# Editing a nanobody against an Asticcacaulis toxin

The target is a toxin from Asticcacaulis, possibly just one domain of it, and the binder is a nanobody of 121 residues.

Target sequence: MATYSLTADADRDLTAIYFYTFDSFGENQADLYTNRMISAFELLAQMPFSGRKVAHIHSDTRSFPHESHVIYYEVVDSDVVIIRILHHAQDPLRQFK

Starting nanobody: EVQLVESGGGTVQPGGSLRLSCEVSGTNFILYAAGWDRQAPGKQRELVATIGMFGATSYADSVKGRFAISRDKDKNTVYLEMNNLKPEDTAVYYCDVEVLDPGSGTIEHSWGQGTQVTVSS

The two are predicted to dock like this:
Amino acid sequence: MATYSLTADADRDLTAIYFYTFDSFGENQADLYTNRMISAFELLAQMPFSGRKVAHIHSDTRSFPHESHVIYYEVVDSDVVIIRILHHAQDPLRQFK
Amino acid sequence: EVQLVESGGGTVQPGGSLRLSCEVSGTNFILYAAGWDRQAPGKQRELVATIGMFGATSYADSVKGRFAISRDKDKNTVYLEMNNLKPEDTAVYYCDVEVLDPGSGTIEHSWGQGTQVTVSS
């Protein structure tokens, strides 16, 4: 069964999203939004090549838009590694380094 | 505001295994991040393992492949499985957590009192 994992940076990205949503809209919305994001990770684990290659960031990195964010990930031995989760208005080149 | 209860320490022979537990209790908190530190006699406290809110793990180089951190969200409990223990793993192990108080919006850092792990023949 294909799996996913999060890097420390991706976990921190999702944590920041959770707290922003919690602060702005309450616990129920924070739970809903982050659960939908986790479902997107599960979908990527099932279909790892769904995202667009973004070679200008890194040769092995793919992007997958999801709601207000973009999921940046790699495929390693058929497993998905979530690298970053950035708001679609953020410059990924500034956030990766 | 929160209380941490560490358990699972003890004395084992080299090559042995132990499972540390850290139960976090209190009212109205969210367990933000968790980890384990250790301090050997005469040494500085060092970070051993961390686990993020969404399950990302990291480990000190000296324990990679031998230790595994995990958490049980339903019980607010953090575990450290320690395998193939070596004498250099002898230390007091501290549970290290960050918790959010949703009422105040503040994040607080707490440590436990520590549990002794001794690896000797």
């Amino acid at each position: 069964m294909a799996t996913y994992s999060l890097t420390a940076d991706a976990d921190r990205d999702l944590t920041a999203i959770y707290f922003y949503t919690f602060d702005s809209f309450g616990e129920n919305q924070a739970d809903l939004y982050t659960n939908r994001m986790i479902s997107a990770f599960e979908l990527l684990a099932q279909m790892p090549f769904s995202g667009r290659k973004v070679a200008h960031i890194h040769s092995d990195t793919r992007s997958f838009p999801h709601e207000s964010h973009v999921i940046y990930y790699e495929v390693v031995d058929s497993d998905v590694v979530i690298i970053r989760i950035l708001h679609h208005a953020q410059d990924p080149l500034r956030q990766f380094k | 505001e929160v209380q941490l209860v560490e358990s699972g320490g003890g004395t084992v022979q080299p090559g042995g295994s132990l499972r540390l537990s850290c139960e976090v209790s209190g009212t109205n908190f969210i367990l933000y991040a968790a980890g384990w530190d250790r301090q050997a006699p005469g040494k500085q406290r060092e970070l051993v393992a961390t686990i993020g809110m969404f399950g990302a793990t990291s480990y000190a180089d000296s324990v990679k492949g031998r230790f595994a951190i995990s958490r049980d969200k339903d019980k607010n409990t953090v575990y450290l499985e320690m395998n193939n223990l070596k004498p250099e793993d002898t230390a007091v192990y501290y549970c290290d957590v960050e918790v959010l108080d949703p009422g105040s919006g503040t994040i607080e850092h707490s440590w436990g009192q520590g549990t002794q792990v001794t690896v000797s023949s």

The site is mostly helical, taking in the target's A8, D11, L14, T15, Y18, F19, F22, D23, E27, T34 and I38, along with L6 on a strand and T7 in a loop. Residues are numbered sequentially along each chain, without an antibody numbering scheme.

All structures and outcomes here come from computer prediction, and none from a laboratory measurement. Each design edits the best nanobody so far, called the parent, and is compared with it.

## E108I

The binder's E108, in CDR3, makes no lasting contact with the target. How would isoleucine here change predicted engagement?

It leaves engagement essentially unchanged, and the parent stays. I108 finds no partner either, which probably explains why losing the charge matters so little. Elsewhere, the binder's F54 trades the target's Y18 for D11, and its A56 loses the target's L6.

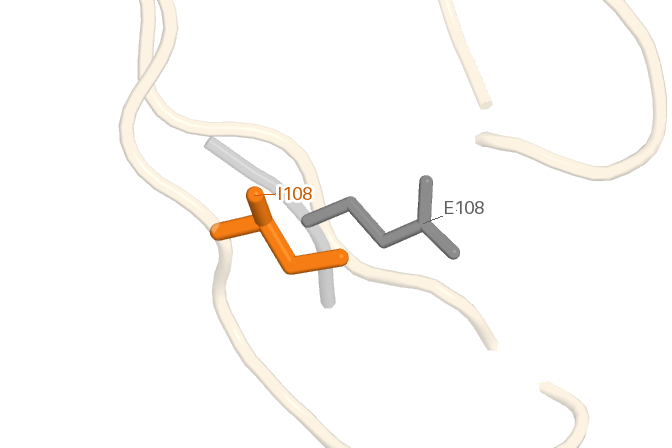
Close-up of E108I, with the old side chain gray and the new one orange; target residues would be blue, but none is near enough to draw. Dashes in these pictures mark polar contacts in a single prediction; a bond that most other predictions lack is treated as absent in the text.

## A56N

In CDR2, the binder's A56 nestles against the target's L6 and D11, and its backbone hydrogen-bonds to D11. In which direction does A56N push predicted binding?

Steeply downward. The variant has no reliable placement on the target and is dropped. Asparagine is larger and more polar than alanine, and may not fit where the backbone comes so close to the target.

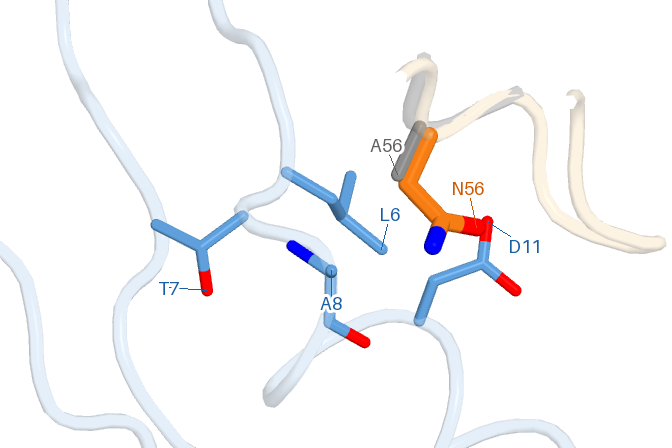
A56N laid onto the parent's pose, with the target's L6, T7, A8 and D11.

## F54W

The binder's F54, in CDR2, sits among the target's L14, T15, Y18, T34 and I38, with a backbone hydrogen bond to D11. What is the predicted verdict on tryptophan?

Neutral, so F54 stays. W54 keeps those contacts, leans against D11 and adds a hydrogen bond to T15. This largely hydrophobic patch seems to have room for a bigger ring without rewarding it.

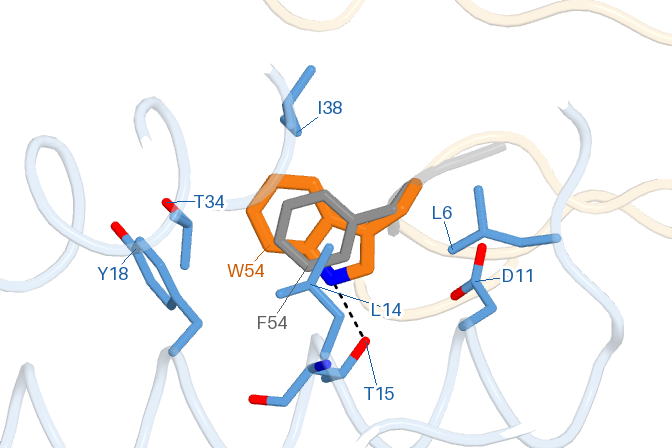
F54W among the target's L6, D11, L14, T15, Y18, T34 and I38.

## M53L

The binder's M53, also in CDR2, lies across the target's T15, Y18 and F19 and hydrogen-bonds to D11 through its backbone. Will M53L let it engage more strongly?

No, predicted engagement is far weaker, and the edit is discarded. The complex can no longer be modelled with confidence. Leucine is similarly hydrophobic but branched, so the fit may depend on methionine's slender, flexible shape.

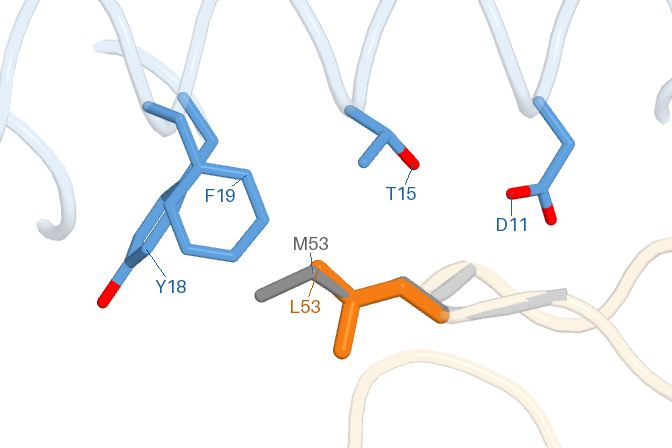
M53L beside the target's D11, T15, Y18 and F19.

## M53L/F54N/L100N

The binder's M53 and F54 together cover the target's L14, T15, Y18, F19, T34 and I38, while L100 in CDR3 touches F19. True or false: this triple variant is predicted to bind less tightly than the parent.

True, and by a wide margin, so the parent stays. No dependable binding arrangement emerges. The asparagines remove hydrophobic surface, but M53L is already very damaging alone, so their share cannot be judged.

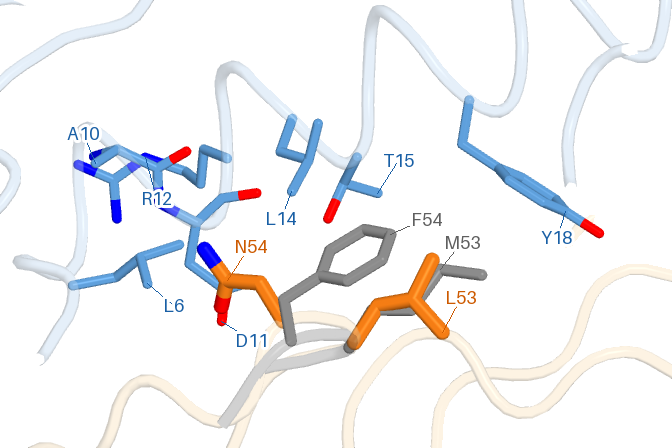
F54N and M53L laid onto the parent's pose, near target residues including D11, L14, T15 and Y18.

## M53V

Valine now replaces the methionine that spans the target's T15, Y18 and F19. How would this change predicted engagement?

It weakens engagement greatly, and M53 remains. The nanobody's position becomes uncertain. Valine is short and branches next to the backbone, so, like leucine, it probably cannot follow methionine's path across the helix.

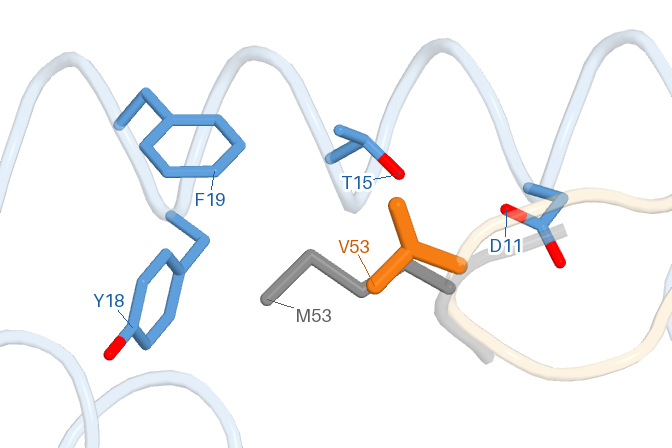
M53V with the target's D11, T15, Y18 and F19.

## F54Q

Glutamine takes the place of the binder's ring among the target's L14, T15, Y18, T34 and I38. Which way does predicted binding move?

Sharply down, with no convincing model of the complex, and the parent is kept. Since tryptophan is tolerated, the likely requirement is a broad, nonpolar surface, which a flexible amide side chain cannot supply.

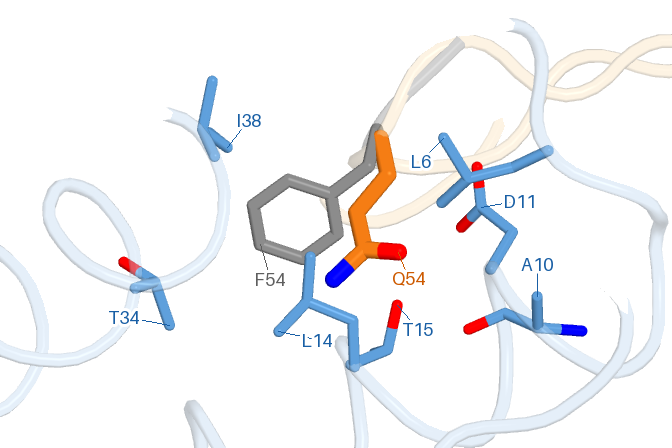
F54Q laid onto the parent's pose, near target residues including L14, T15, T34 and I38.

## L100F

The binder's L100 contacts only the target's F19. What is the predicted verdict on phenylalanine in this part of CDR3?

Beneficial, and L100F becomes the parent. F100 keeps F19 and also reaches the target's F22. The larger ring plausibly covers more of this aromatic patch, shielding more hydrophobic surface from water.

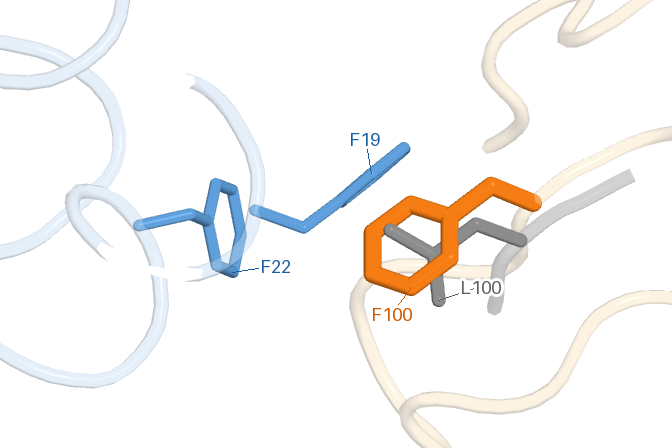
L100F beside the target's F19 and F22.

## A56V

The binder's A56 offers just a methyl group to the target's L6 and D11. Will valine let it engage more strongly?

No, the prediction is much weaker engagement, without a trustworthy pose, and A56 stays. Valine is nonpolar yet fails as asparagine does, which points to size as the shared problem.

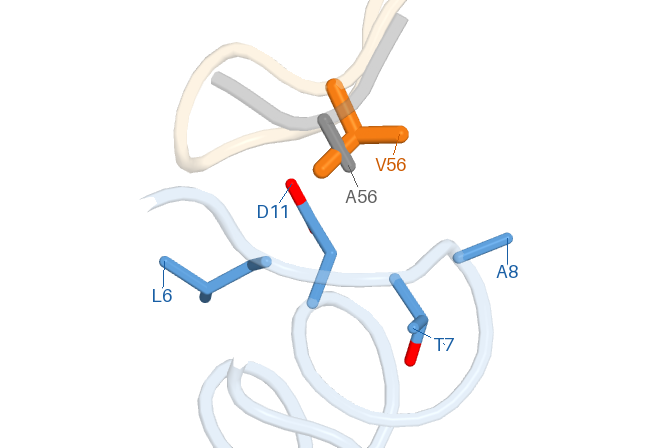
A56V near the target's L6, T7, A8 and D11.

## A56T

Threonine brings a hydroxyl group to the same alanine's place against the target's L6 and D11. True or false: A56T is predicted to bind less tightly than the parent.

True, far less tightly, and it is set aside. Again the binder cannot be placed reliably. Amide, hydrocarbon and hydroxyl side chains all fail here, suggesting that extra bulk disrupts the close approach to D11.

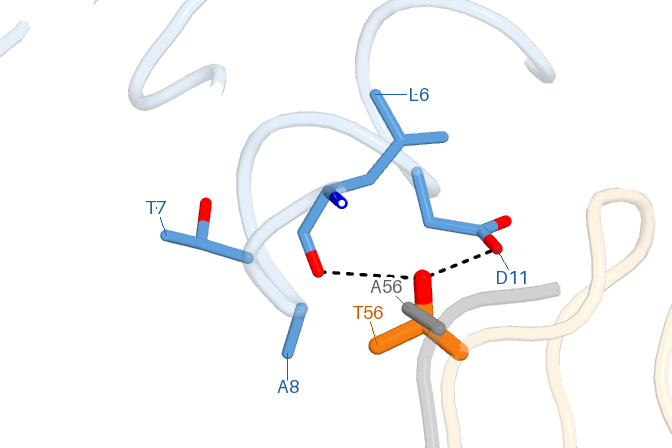
A56T near the target's L6, T7, A8 and D11.

## G55I

The binder's G55, in CDR2, hydrogen-bonds through its backbone to the target's D11. How would isoleucine change predicted engagement?

It weakens engagement severely, leaving the docking uncertain, so the parent stands. Isoleucine's branch next to the backbone restricts the shapes a loop can take and may distort this one, though the contacts do not establish that.

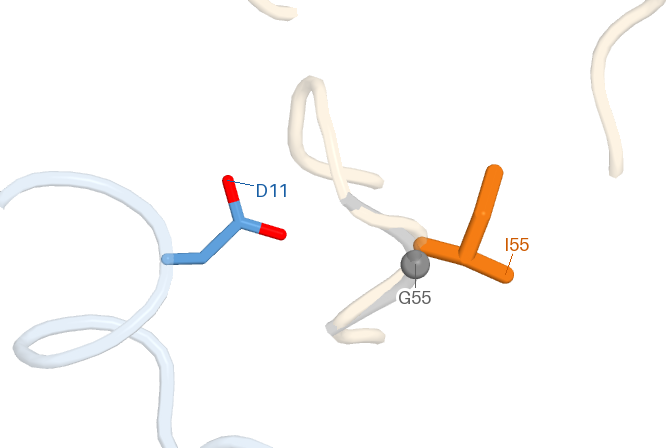
G55I next to the target's D11.

## P102L

In CDR3, the binder's P102 only grazes the target's F22. In which direction does leucine push predicted binding?

Nowhere much, and the edit is not kept. L102 settles against F22, but the binder's F100 loses its own contact with that ring. The gain and loss may simply cancel.

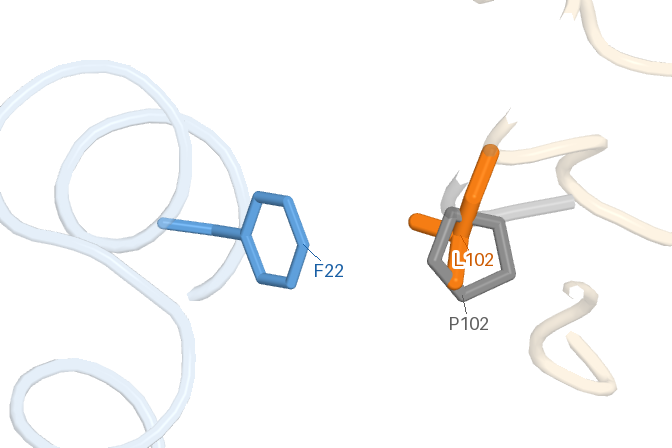
P102L beside the target's F22.

## D101Y

The binder's D101 lies between those CDR3 positions and has no consistent partner on the target. What is the predicted verdict on tyrosine?

Neutral, so the parent is unchanged. Y101 also stays clear of the target, and a ring with nothing to cover presumably adds little. The binder's M53 loses contact with the target's F19, at no evident cost.

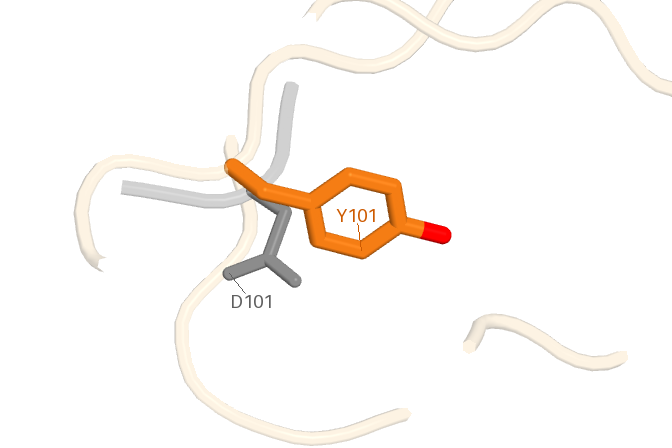
Close-up of D101Y, with no target residue near enough to draw.

## P102R

Arginine replaces the proline that brushes the target's F22. Will the binder engage more strongly?

Yes, far more strongly by prediction, and this design becomes the parent, carrying L100F/P102R. R102 forms a salt bridge with the target's E27. Leucine makes no difference here, so the gain probably comes from a long, positive side chain reaching the acid, rather than from removing proline.

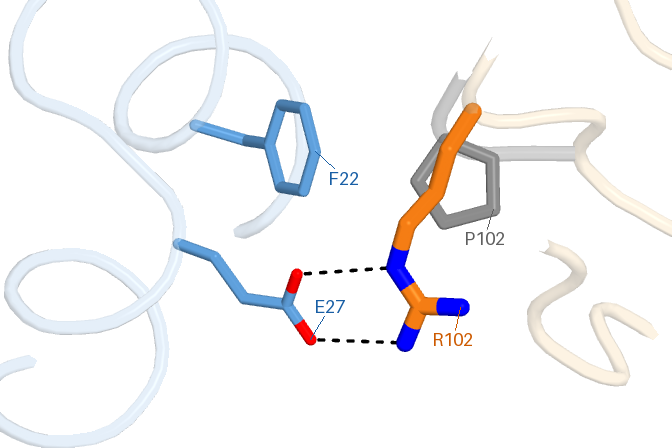
P102R with the target's F22 and E27.

## I30T/G52D/F100A

The binder's I30, in CDR1, lightly touches the target's Y18, F19, F22 and E27. Its G52, in CDR2, skims D11, and its F100 rests against F19 and F22. True or false: editing all three gives looser predicted binding.

True, much looser, with no credible pose, and the parent stays. T30 and A100 offer less hydrophobic surface, while D52 could put a negative charge near the target's D11. Any of these might be responsible, as none is tested alone.

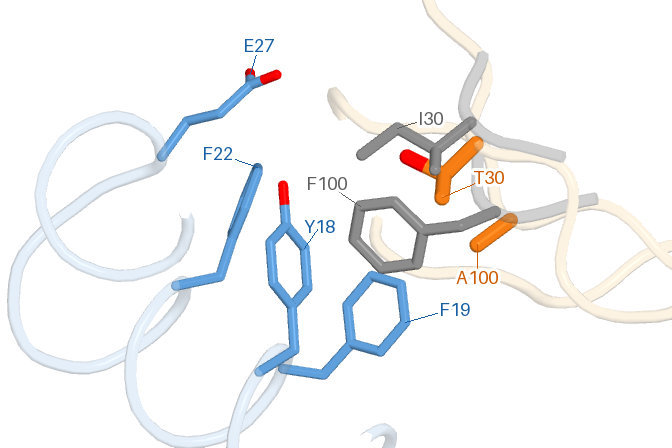
I30T and F100A laid onto the parent's pose, with the target's Y18, F19, F22 and E27.

## Y32F

The binder's Y32, in CDR1, lies against the target's T15 and F19. How would removing its hydroxyl change predicted engagement?

It leaves engagement about the same, and Y32 stays. F32 keeps both contacts, suggesting that the hydroxyl contributes little. Nearby, the binder's F54 exchanges the target's Y18 for D11.

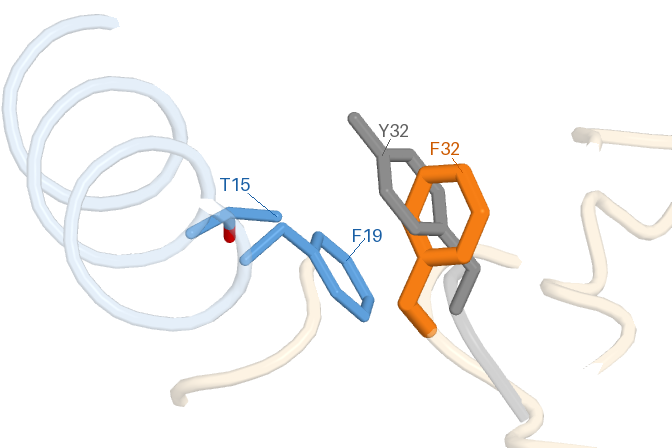
Y32F against the target's T15 and F19.

## M53R

Arginine, long and flexible but charged, replaces the binder's methionine over the target's T15, Y18 and F19. Where does predicted binding go?

A long way down, so M53 is retained. R53 keeps the backbone hydrogen bond to D11 but loses the contacts with T15, Y18 and F19, while the binder's F54 gains one with D11. Taken with leucine and valine, this suggests the position needs both a slender shape and hydrophobic character.

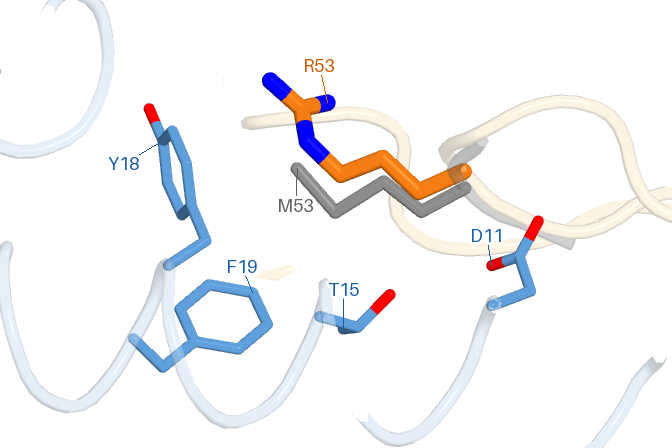
M53R with the target's D11, T15, Y18 and F19.

## G55E/S58T/F100R

In the parent, the backbone of G55 bonds to the target's D11, S58 in CDR2 has no regular contact, and F100 touches the target's F19 and F22. What is the predicted verdict on these edits together?

Beneficial, and all three pass into the new parent. E55 keeps the backbone bond, and T58 just brushes the target's A8. R100 stays against F19 and forms a salt bridge with the target's D23, giving up F22, which the binder's R102 now contacts. The binder's F54 also gains D11, and its Y32 loses T15.

The new salt bridge is a plausible cause, but no edit is isolated. Position 55 evidently need not be glycine, at least in this combination.

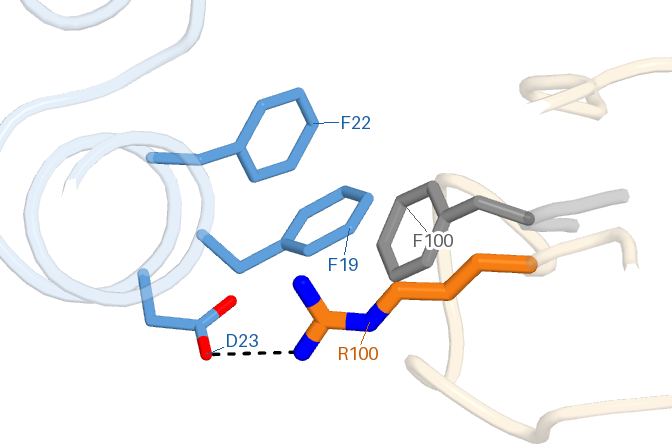
F100R with the target's F19, F22 and D23.

## E55D

The binder's E55 meets the target's D11 through a backbone hydrogen bond. Will the shorter aspartate let it engage more strongly?

No, about as strongly in the prediction, so E55 stays. D55 makes the same bond, which likely explains why length hardly matters. Unlike isoleucine, neither acid branches right next to the backbone.

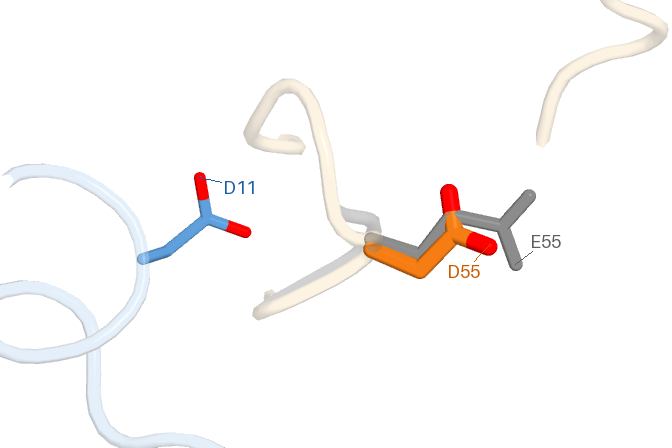
E55D next to the target's D11.

## The final design and what the target favors

The best design carries G55E/S58T/L100R/P102R. It is predicted to bind far better than the starting nanobody, with a confidently modelled interface.

Final sequence: EVQLVESGGGTVQPGGSLRLSCEVSGTNFILYAAGWDRQAPGKQRELVATIGMFEATTYADSVKGRFAISRDKDKNTVYLEMNNLKPEDTAVYYCDVEVRDRGSGTIEHSWGQGTQVTVSS

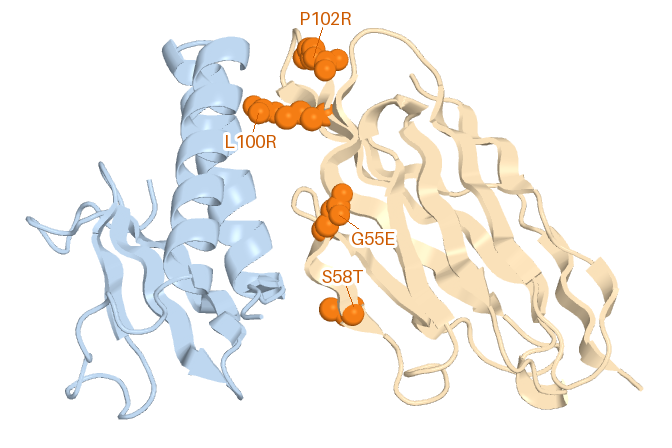
The final complex, with the target pale blue, the binder pale orange and the side chains that differ from the start as orange spheres.

The predictions favor a closely fitted CDR2, with the backbone of binder positions 53 to 56 hydrogen-bonded to the target's D11. Position 53 prefers methionine across the target's T15, Y18 and F19. Position 54 wants an aromatic ring, phenylalanine or tryptophan, for the patch around L14, T34 and I38. Position 56 does best as a small alanine, while 55 accommodates glycine or, in the final background, either acid.

In CDR3, the predictions favor arginines that lie along the target's F19 and F22 and pair with nearby acids. The evidence is clearest for R102 with the target's E27, since R100, paired with D23, arrives with other edits. CDR1 adds hydrophobic cover through I30 and a ring at 32.

The edits to avoid, by these predictions, are branched or charged replacements at 53, a polar amide at 54, isoleucine at 55 and added bulk at 56. Those tried at 101 and 108, which stay clear of the target, gain nothing.